# A nanobody against the helices and strand of a bacterial monooxygenase

A methionine, lying among leucine and isoleucine side chains in a helical stretch, marks our site. The target is an antibiotic biosynthesis monooxygenase from Burkholderiales, or possibly one domain of it, and the binder is a nanobody.

Target sequence: MTPGCTIIGNIHGRPEKREALLALLQTFITPTRQEPGCIEYQFHVSAGDPNHFMFYENWDSREVLAQHLAMPYLQPMIEREHELLARPVHIVHFEMLAPLQAVHPTDAPDGTNRADR

Starting nanobody: QVQLQESGGGLVQAGGSLRLSCAASEHLSYGSAMGWFRQAPGKEREFVAAIIIYNGRTYYADSVKGRFTISRDNAKRTQYLQMSSLKPEDTAVYYCAAVKKFLKPKDASEMDYWGQGTQVTVSS

Structure prediction before any mutation:
Amino acid sequence: MTPGCTIIGNIHGRPEKREALLALLQTFITPTRQEPGCIEYQFHVSAGDPNHFMFYENWDSREVLAQHLAMPYLQPMIEREHELLARPVHIVHFEMLAPLQAVHPTDAPDGTNRADR
Amino acid sequence: QVQLQESGGGLVQAGGSLRLSCAASEHLSYGSAMGWFRQAPGKEREFVAAIIIYNGRTYYADSVKGRFTISRDNAKRTQYLQMSSLKPEDTAVYYCAAVKKFLKPKDASEMDYWGQGTQVTVSS
């Protein structure tokens, strides 16, 4: 089994554009989490800088990550970088040296096949 | 459809410098890479340099490392190849190229888009 990979996407917004930037960044969350091979996609703000946002992302492979980065719904971020960001997006890439530990599925509804179906 | 347009080629004496530019007709995705390939008469097209859009990581052919520098201005959708310490062996048509997936940015067969090429001639 090939270990996955991690990226940390650092986003430094212009202070006067914070609301618009947040609105855009939030649009990435649901579609990204639904992509095949997305293990984890978490959105953070720096504790010390309210204009520094970070995506913590775990992906099954470099190939899956490359497909994600080509998704059209990310295009507005690159097109609006100059408008919204104080600096270009800064993505740091890591190779997982240890595979993610399997997590027992939560008690999400298991689709009882009872008469109520 | 992405169109790539090179400029900046020309004639230069050995030891000289040139800066090539390549403009894209629209923004490439973060998953893209852009690069330069070259082809001398009678030779196969060879990799020169590449840059990954999402993190700015660069790659160079051994024959140009230390002499050529690739860079990119995302706002202008333009990449640059600064060529220094040019040698007659650098004489070639230089092609700008782009690939949608950065995984194989050195592989000409993986490129999705090509420019028309610009001639660089280095005289001794």

Every structure and outcome here is predicted by a model, and none comes from an experiment. Residues are numbered sequentially along each chain, without an antibody numbering scheme.

The methionine is the target's Met77. At the start, the binder's Tyr30, in CDR1, lies against it, while CDR2 reaches the strand residue Ile91 and CDR3 meets the helix carrying Arg62. Each mutant is made from, and compared with, the baseline, meaning the best design so far. Swaps always refer to the binder.

## The loops around the site

What happens with S29Y+L103I? Ser29 in CDR1 rests on the target's Ala70, and Leu103 in CDR3 lies along its Arg62, Glu63 and Ala66. The mutant underperforms in silico. It has no reliable docking position, so there are no new contacts to read. Tyrosine may be too bulky, or the branched isoleucine may fit the helix poorly, but we cannot separate the two.

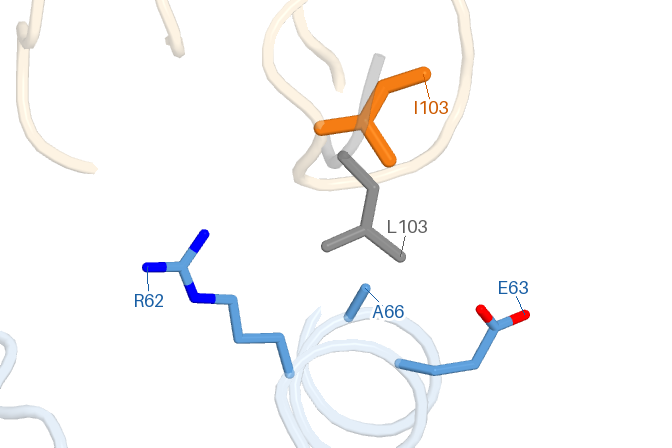
L103I, laid onto the earlier pose beside target Arg62, Glu63 and Ala66, with the old side chain gray, the new one orange and target residues blue. Dashes in these pictures mark polar contacts in a single prediction; the discussion ignores those that don't recur across predictions.

How does Y54G fare? Tyr54, in CDR2, touches the target's Leu69 and Ile91. This swap underperforms the baseline in silico, and its placement becomes uncertain. Glycine has no side chain, so the likely cost is hydrophobic contact that nothing in this version of the loop replaces.

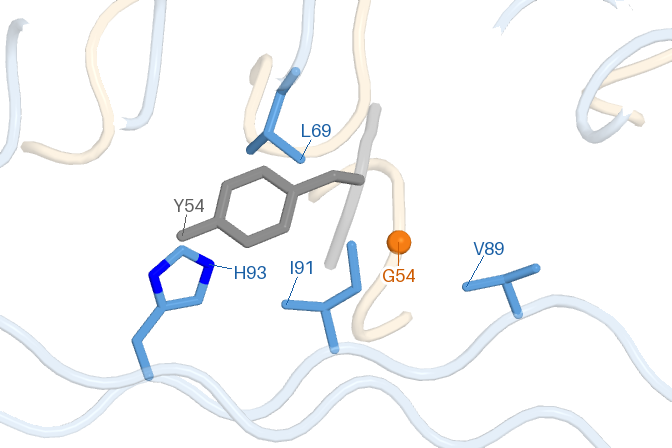
Y54G with target Leu69, Val89, Ile91 and His93.

What about R57E+A108L? Neither Arg57 in CDR2 nor Ala108 in CDR3 keeps steady contact with the target. In silico, the pair outperforms the starting design and becomes the baseline. The new side chains make no steady contact either. Elsewhere, the binder's framework Ala75 now meets the target's His82, while the binder's Phe102 leaves Ala66 and its Leu103 leaves Arg62. The contacts do not explain the gain, and neither swap can claim it alone.

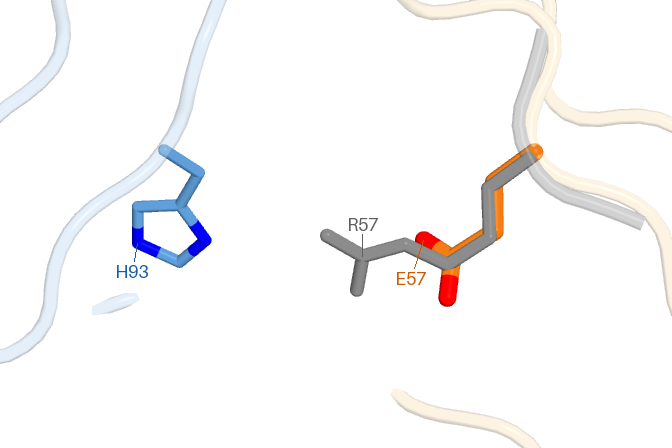
R57E with target His93.

## CDR1 and the helical patch

What does Y30R+N55L do? Tyr30 lies against the target's Leu69, Met77 and Ile78, and hydrogen-bonds to Glu81 and the backbone of Ile78. Its own backbone also bonds with that of Leu69. Asn55, in CDR2, only grazes the target's Ile91. The mutant underperforms by a wide margin in silico, with no dependable pose. Arginine might seem a partner for Glu81, but it would bring charge into a largely nonpolar patch. That is a plausible cause, though Leu55 may contribute.

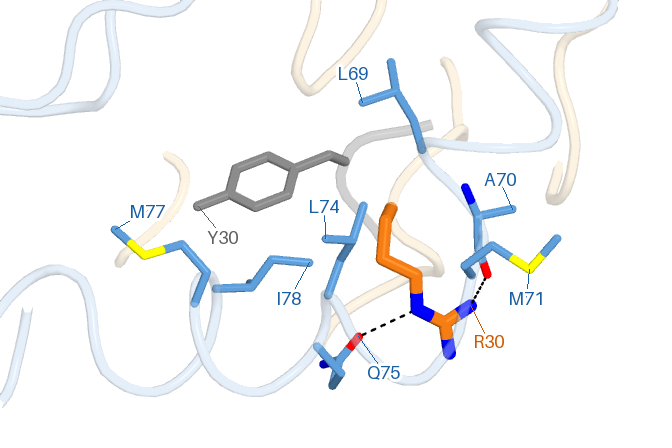
Y30R with target residues including Leu69, Leu74, Met77 and Ile78.

And G31A, which adds a single methyl group? Gly31 in CDR1 makes a backbone-to-backbone hydrogen bond with the target's Leu69. In silico, this mutant heavily underperforms, and the model cannot place it with confidence. With the two backbones so close in this pose, there may be no room for a side chain.

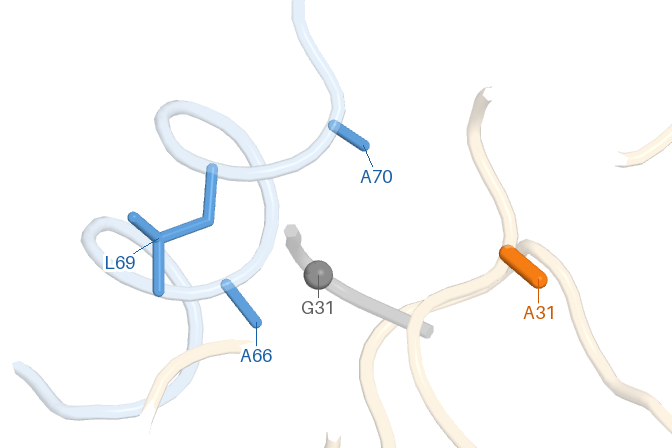
G31A, laid onto the earlier pose, with target Ala66, Leu69 and Ala70.

Where does S29W+Y30N+K101Y lead? Ser29 touches the target's Ala70, Tyr30 sits among Leu69, Met77, Ile78 and Glu81, and Lys101 in CDR3 now leans on Ala66. Together the swaps badly underperform in silico, leaving no settled complex. Tryptophan could crowd the helix, and asparagine cannot cover the surface that a ring does, but any of the three swaps may be responsible.

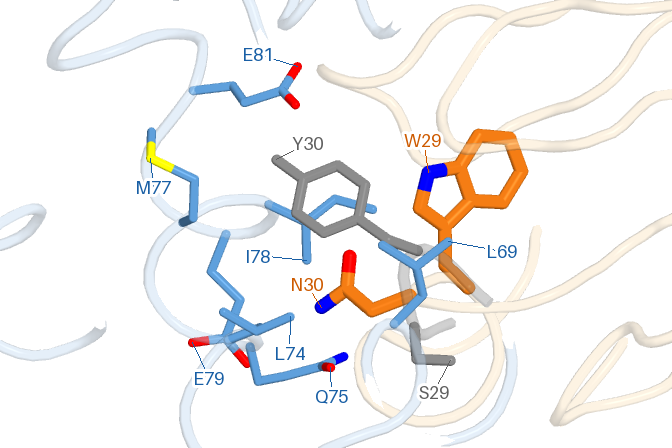
Y30N and S29W, laid onto the earlier pose, with target residues including Leu69, Met77, Ile78 and Glu81.

What comes of Y30L alone? Tyr30 offers a ring to the target's Leu69, Met77 and Ile78, and a hydroxyl to its polar neighbours. The leucine mutant greatly underperforms in silico and finds no trustworthy pose. Being hydrophobic seems insufficient here, since leucine is shorter, is not flat, and cannot hydrogen-bond to Glu81.

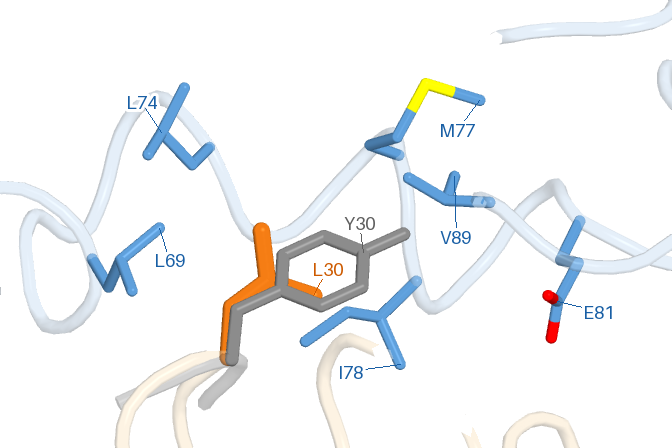
Y30L with target residues including Leu69, Met77, Ile78 and Glu81.

How about G31V? Gly31 still pairs its backbone with the target's Leu69. Valine underperforms severely in silico, again without a clear docking position. It branches right beside the backbone, so the result fits the idea that this pose leaves little space there.

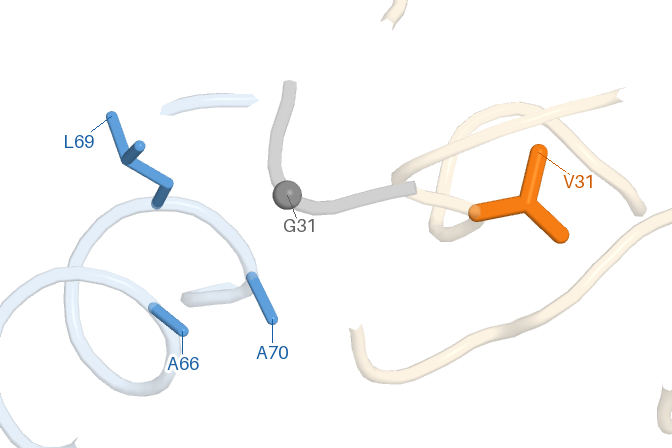
G31V, laid onto the earlier pose, with target Ala66, Leu69 and Ala70.

## The surface from Ala70 to Ile91

What follows from Y54V? Tyr54 spans the target's helical Leu69 and strand residue Ile91. The mutant underperforms in silico, and its pose is unresolved. Valine keeps some nonpolar surface but probably lacks the reach to bridge those residues while the rest of the loop stays unchanged.

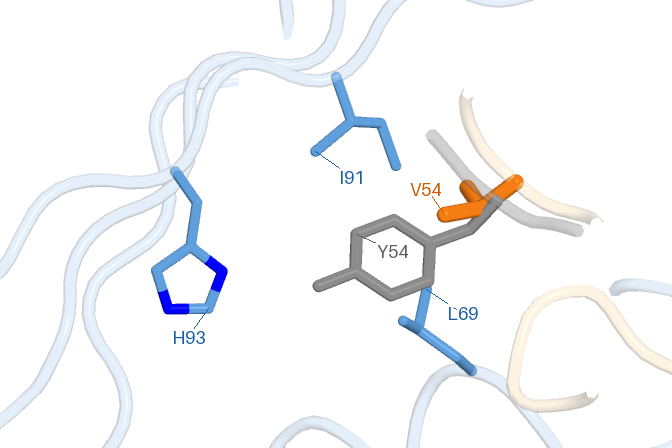
Y54V with target Leu69, Ile91 and His93.

What is the effect of Y30F, which removes only a hydroxyl? Besides its nonpolar contacts, Tyr30 hydrogen-bonds to the target's Glu81 and the Ile78 backbone. Phenylalanine underperforms in silico, though less drastically than leucine, and it too lacks a reliable pose. Comparing the two suggests that the ring and the hydroxyl each contribute.

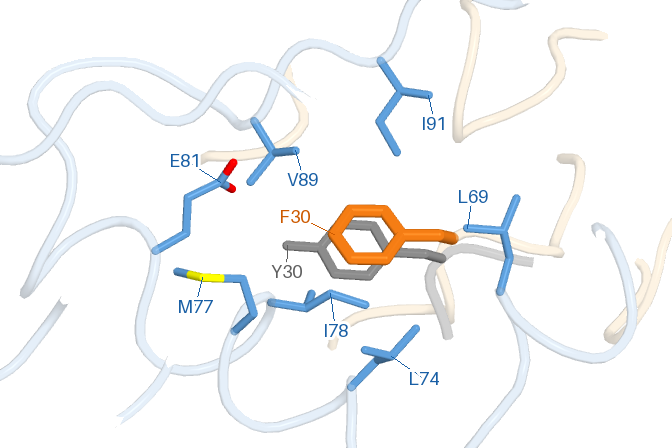
Y30F with target residues including Leu69, Met77, Ile78 and Glu81.

And S29L? The small Ser29 rests against the target's Ala70. In silico, the mutant underperforms by a large margin and cannot be placed with any assurance. This time the swap at position 29 stands alone. Leucine may crowd the helix or disturb the loop's shape, and crowding would also fit the mutants that carried tyrosine and tryptophan there.

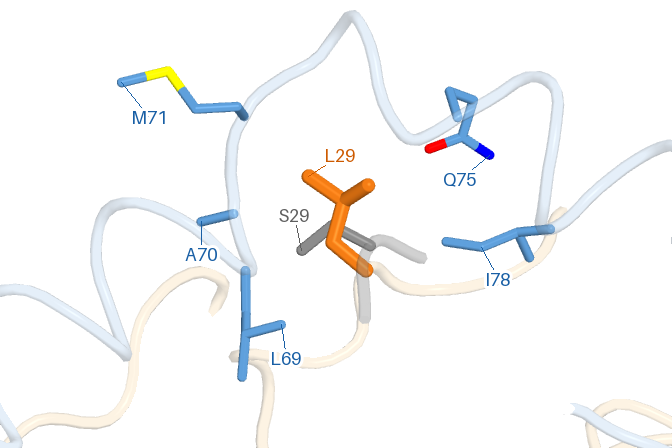
S29L with target residues including Leu69, Ala70 and Gln75.

What do we get from I53G+Y54G+G56S, all in CDR2? Ile53 just brushes the target's Ile78, Tyr54 touches Leu69 and Ile91, and Gly56 has no steady partner. This mutant far outperforms the baseline in silico and replaces it.

The pose shifts. Gly53 makes no steady contact, but Gly54 forms a backbone-to-backbone hydrogen bond with the target's Ile91. Ser56 lies against that same residue and bonds to its backbone, while the binder's Asn55 bonds to the backbone of the target's Val89. Tyr30 now reaches Ile91 too, and the binder's framework Asp73 hydrogen-bonds to His82. In exchange, Gly31 loses its bond with Leu69, and Leu103 leaves Ala66.

Why should Y54G appear in this gain after underperforming alone? An exposed strand edge offers backbone groups for hydrogen bonding, and a slimmer, more flexible loop can probably get close enough to use them. The credit belongs to the combination.

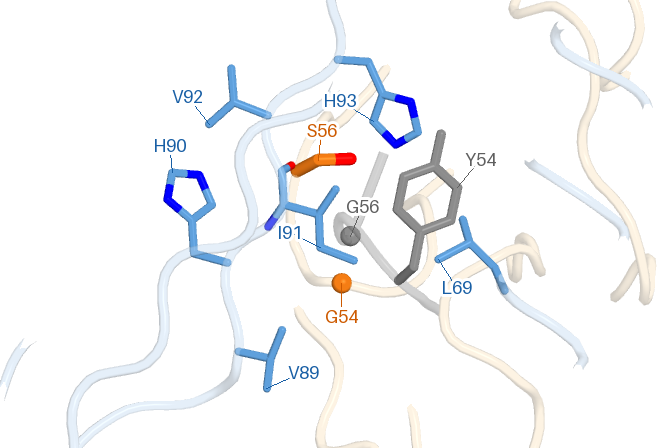
Y54G and G56S with target residues including Val89, His90, Ile91 and Val92.

## The helical face and its neighbouring strand

How does H27K+L28D+P105Q compare? In CDR1, His27 lies against the target's Ile78 and Glu79, and Leu28 skims Ile78. Pro105 in CDR3 has no steady target contact. The mutant sharply underperforms in silico, with no credible pose. Lysine could in principle pair with Glu79, but new charges beside the nonpolar Ile78 may be costly, and losing proline may loosen CDR3. None of these causes is isolated.

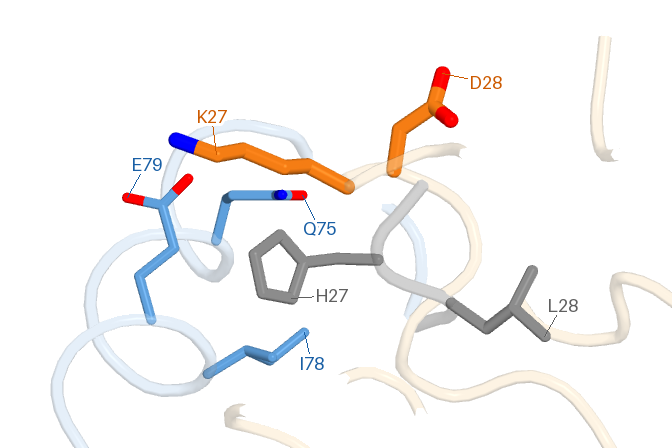
H27K and L28D, laid onto the earlier pose, with target Gln75, Ile78 and Glu79.

What happens with Y30F+S56F? Tyr30 now contacts the target's Leu69, Met77, Ile78, Val89 and Ile91, with hydrogen bonds to Glu81 and the Ile78 backbone. Ser56 touches Ile91 and bonds to its backbone. The double swap underperforms in silico.

Here there is a pose to inspect. Phe30 keeps most of the nonpolar contacts but loses Met77 and the hydrogen bonds. Phe56 meets the target's Pro88 in place of Ile91, and the binder's Asn55 trades its bond to Val89 for contact with His93. The added hydrophobic surface apparently does not repay the lost polar contacts, although the share of each swap is unknown.

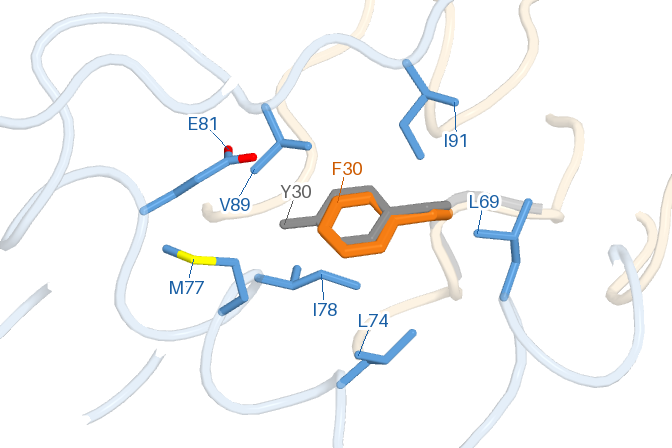
Y30F with target residues including Met77, Ile78, Glu81, Val89 and Ile91.

What does G31A do on this baseline? Gly31 now makes only glancing contact with the target's Leu69. The mutant outperforms in silico and is carried forward. Ala31 nestles against the target's Ala66, Leu69 and Ala70, while Tyr30 gives up its bond to the Ile78 backbone. The shifted pose has probably opened a gap that a methyl group can fill, so a swap that was once very costly now helps.

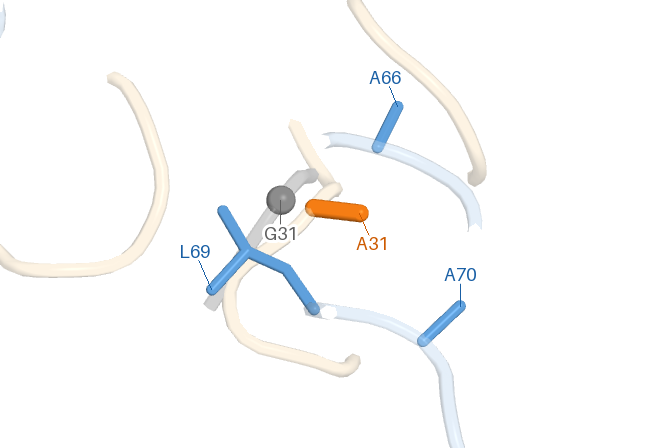
G31A with target Ala66, Leu69 and Ala70.

## The interface as a whole

That mutant is the best design overall, carrying G31A+I53G+Y54G+G56S+R57E+A108L. It far outperforms the start in silico, and its interface is predicted with confidence.

Final nanobody: QVQLQESGGGLVQAGGSLRLSCAASEHLSYASAMGWFRQAPGKEREFVAAIIGGNSETYYADSVKGRFTISRDNAKRTQYLQMSSLKPEDTAVYYCAAVKKFLKPKDLSEMDYWGQGTQVTVSS

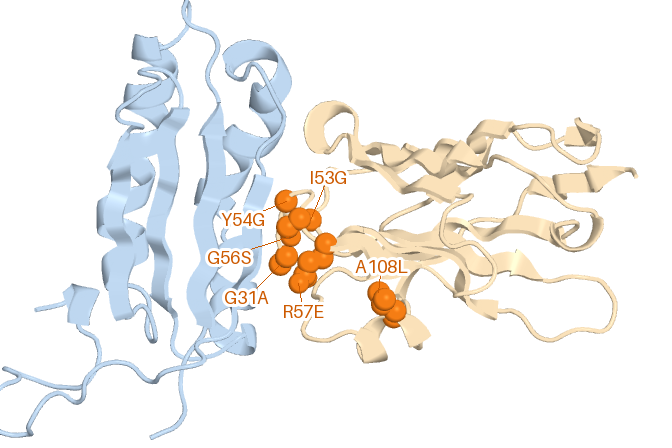
The whole final complex, with the target pale blue, the binder pale orange and side chains that differ from the start as orange spheres.

So what does this target want? The predictions favor tyrosine at binder position 30, with its ring against the target's Leu69, Met77, Ile78, Val89 and Ile91 and its hydroxyl bonded to Glu81. They favor a slim CDR2, where Gly54, Asn55 and Ser56 hydrogen-bond to the target's backbone at Val89 and Ile91. Small residues suit the helix around Ala70: serine at binder position 29, and alanine at 31 once the pose allows it.

Around that core, the binder's His27 meets Ile78 and Glu79, its Lys101 and Leu103 meet the helix from Arg62 to Ala66, and its framework Asp73, Ala75 and Lys76 meet His82. None of these supporting positions is tested alone.

The predictions weigh against replacing Tyr30, adding bulk at 29, or trimming Tyr54 without reshaping the loop around it. More tentatively, they disfavor valine at 31, a ring at 56 and new charges beside the target's Ile78.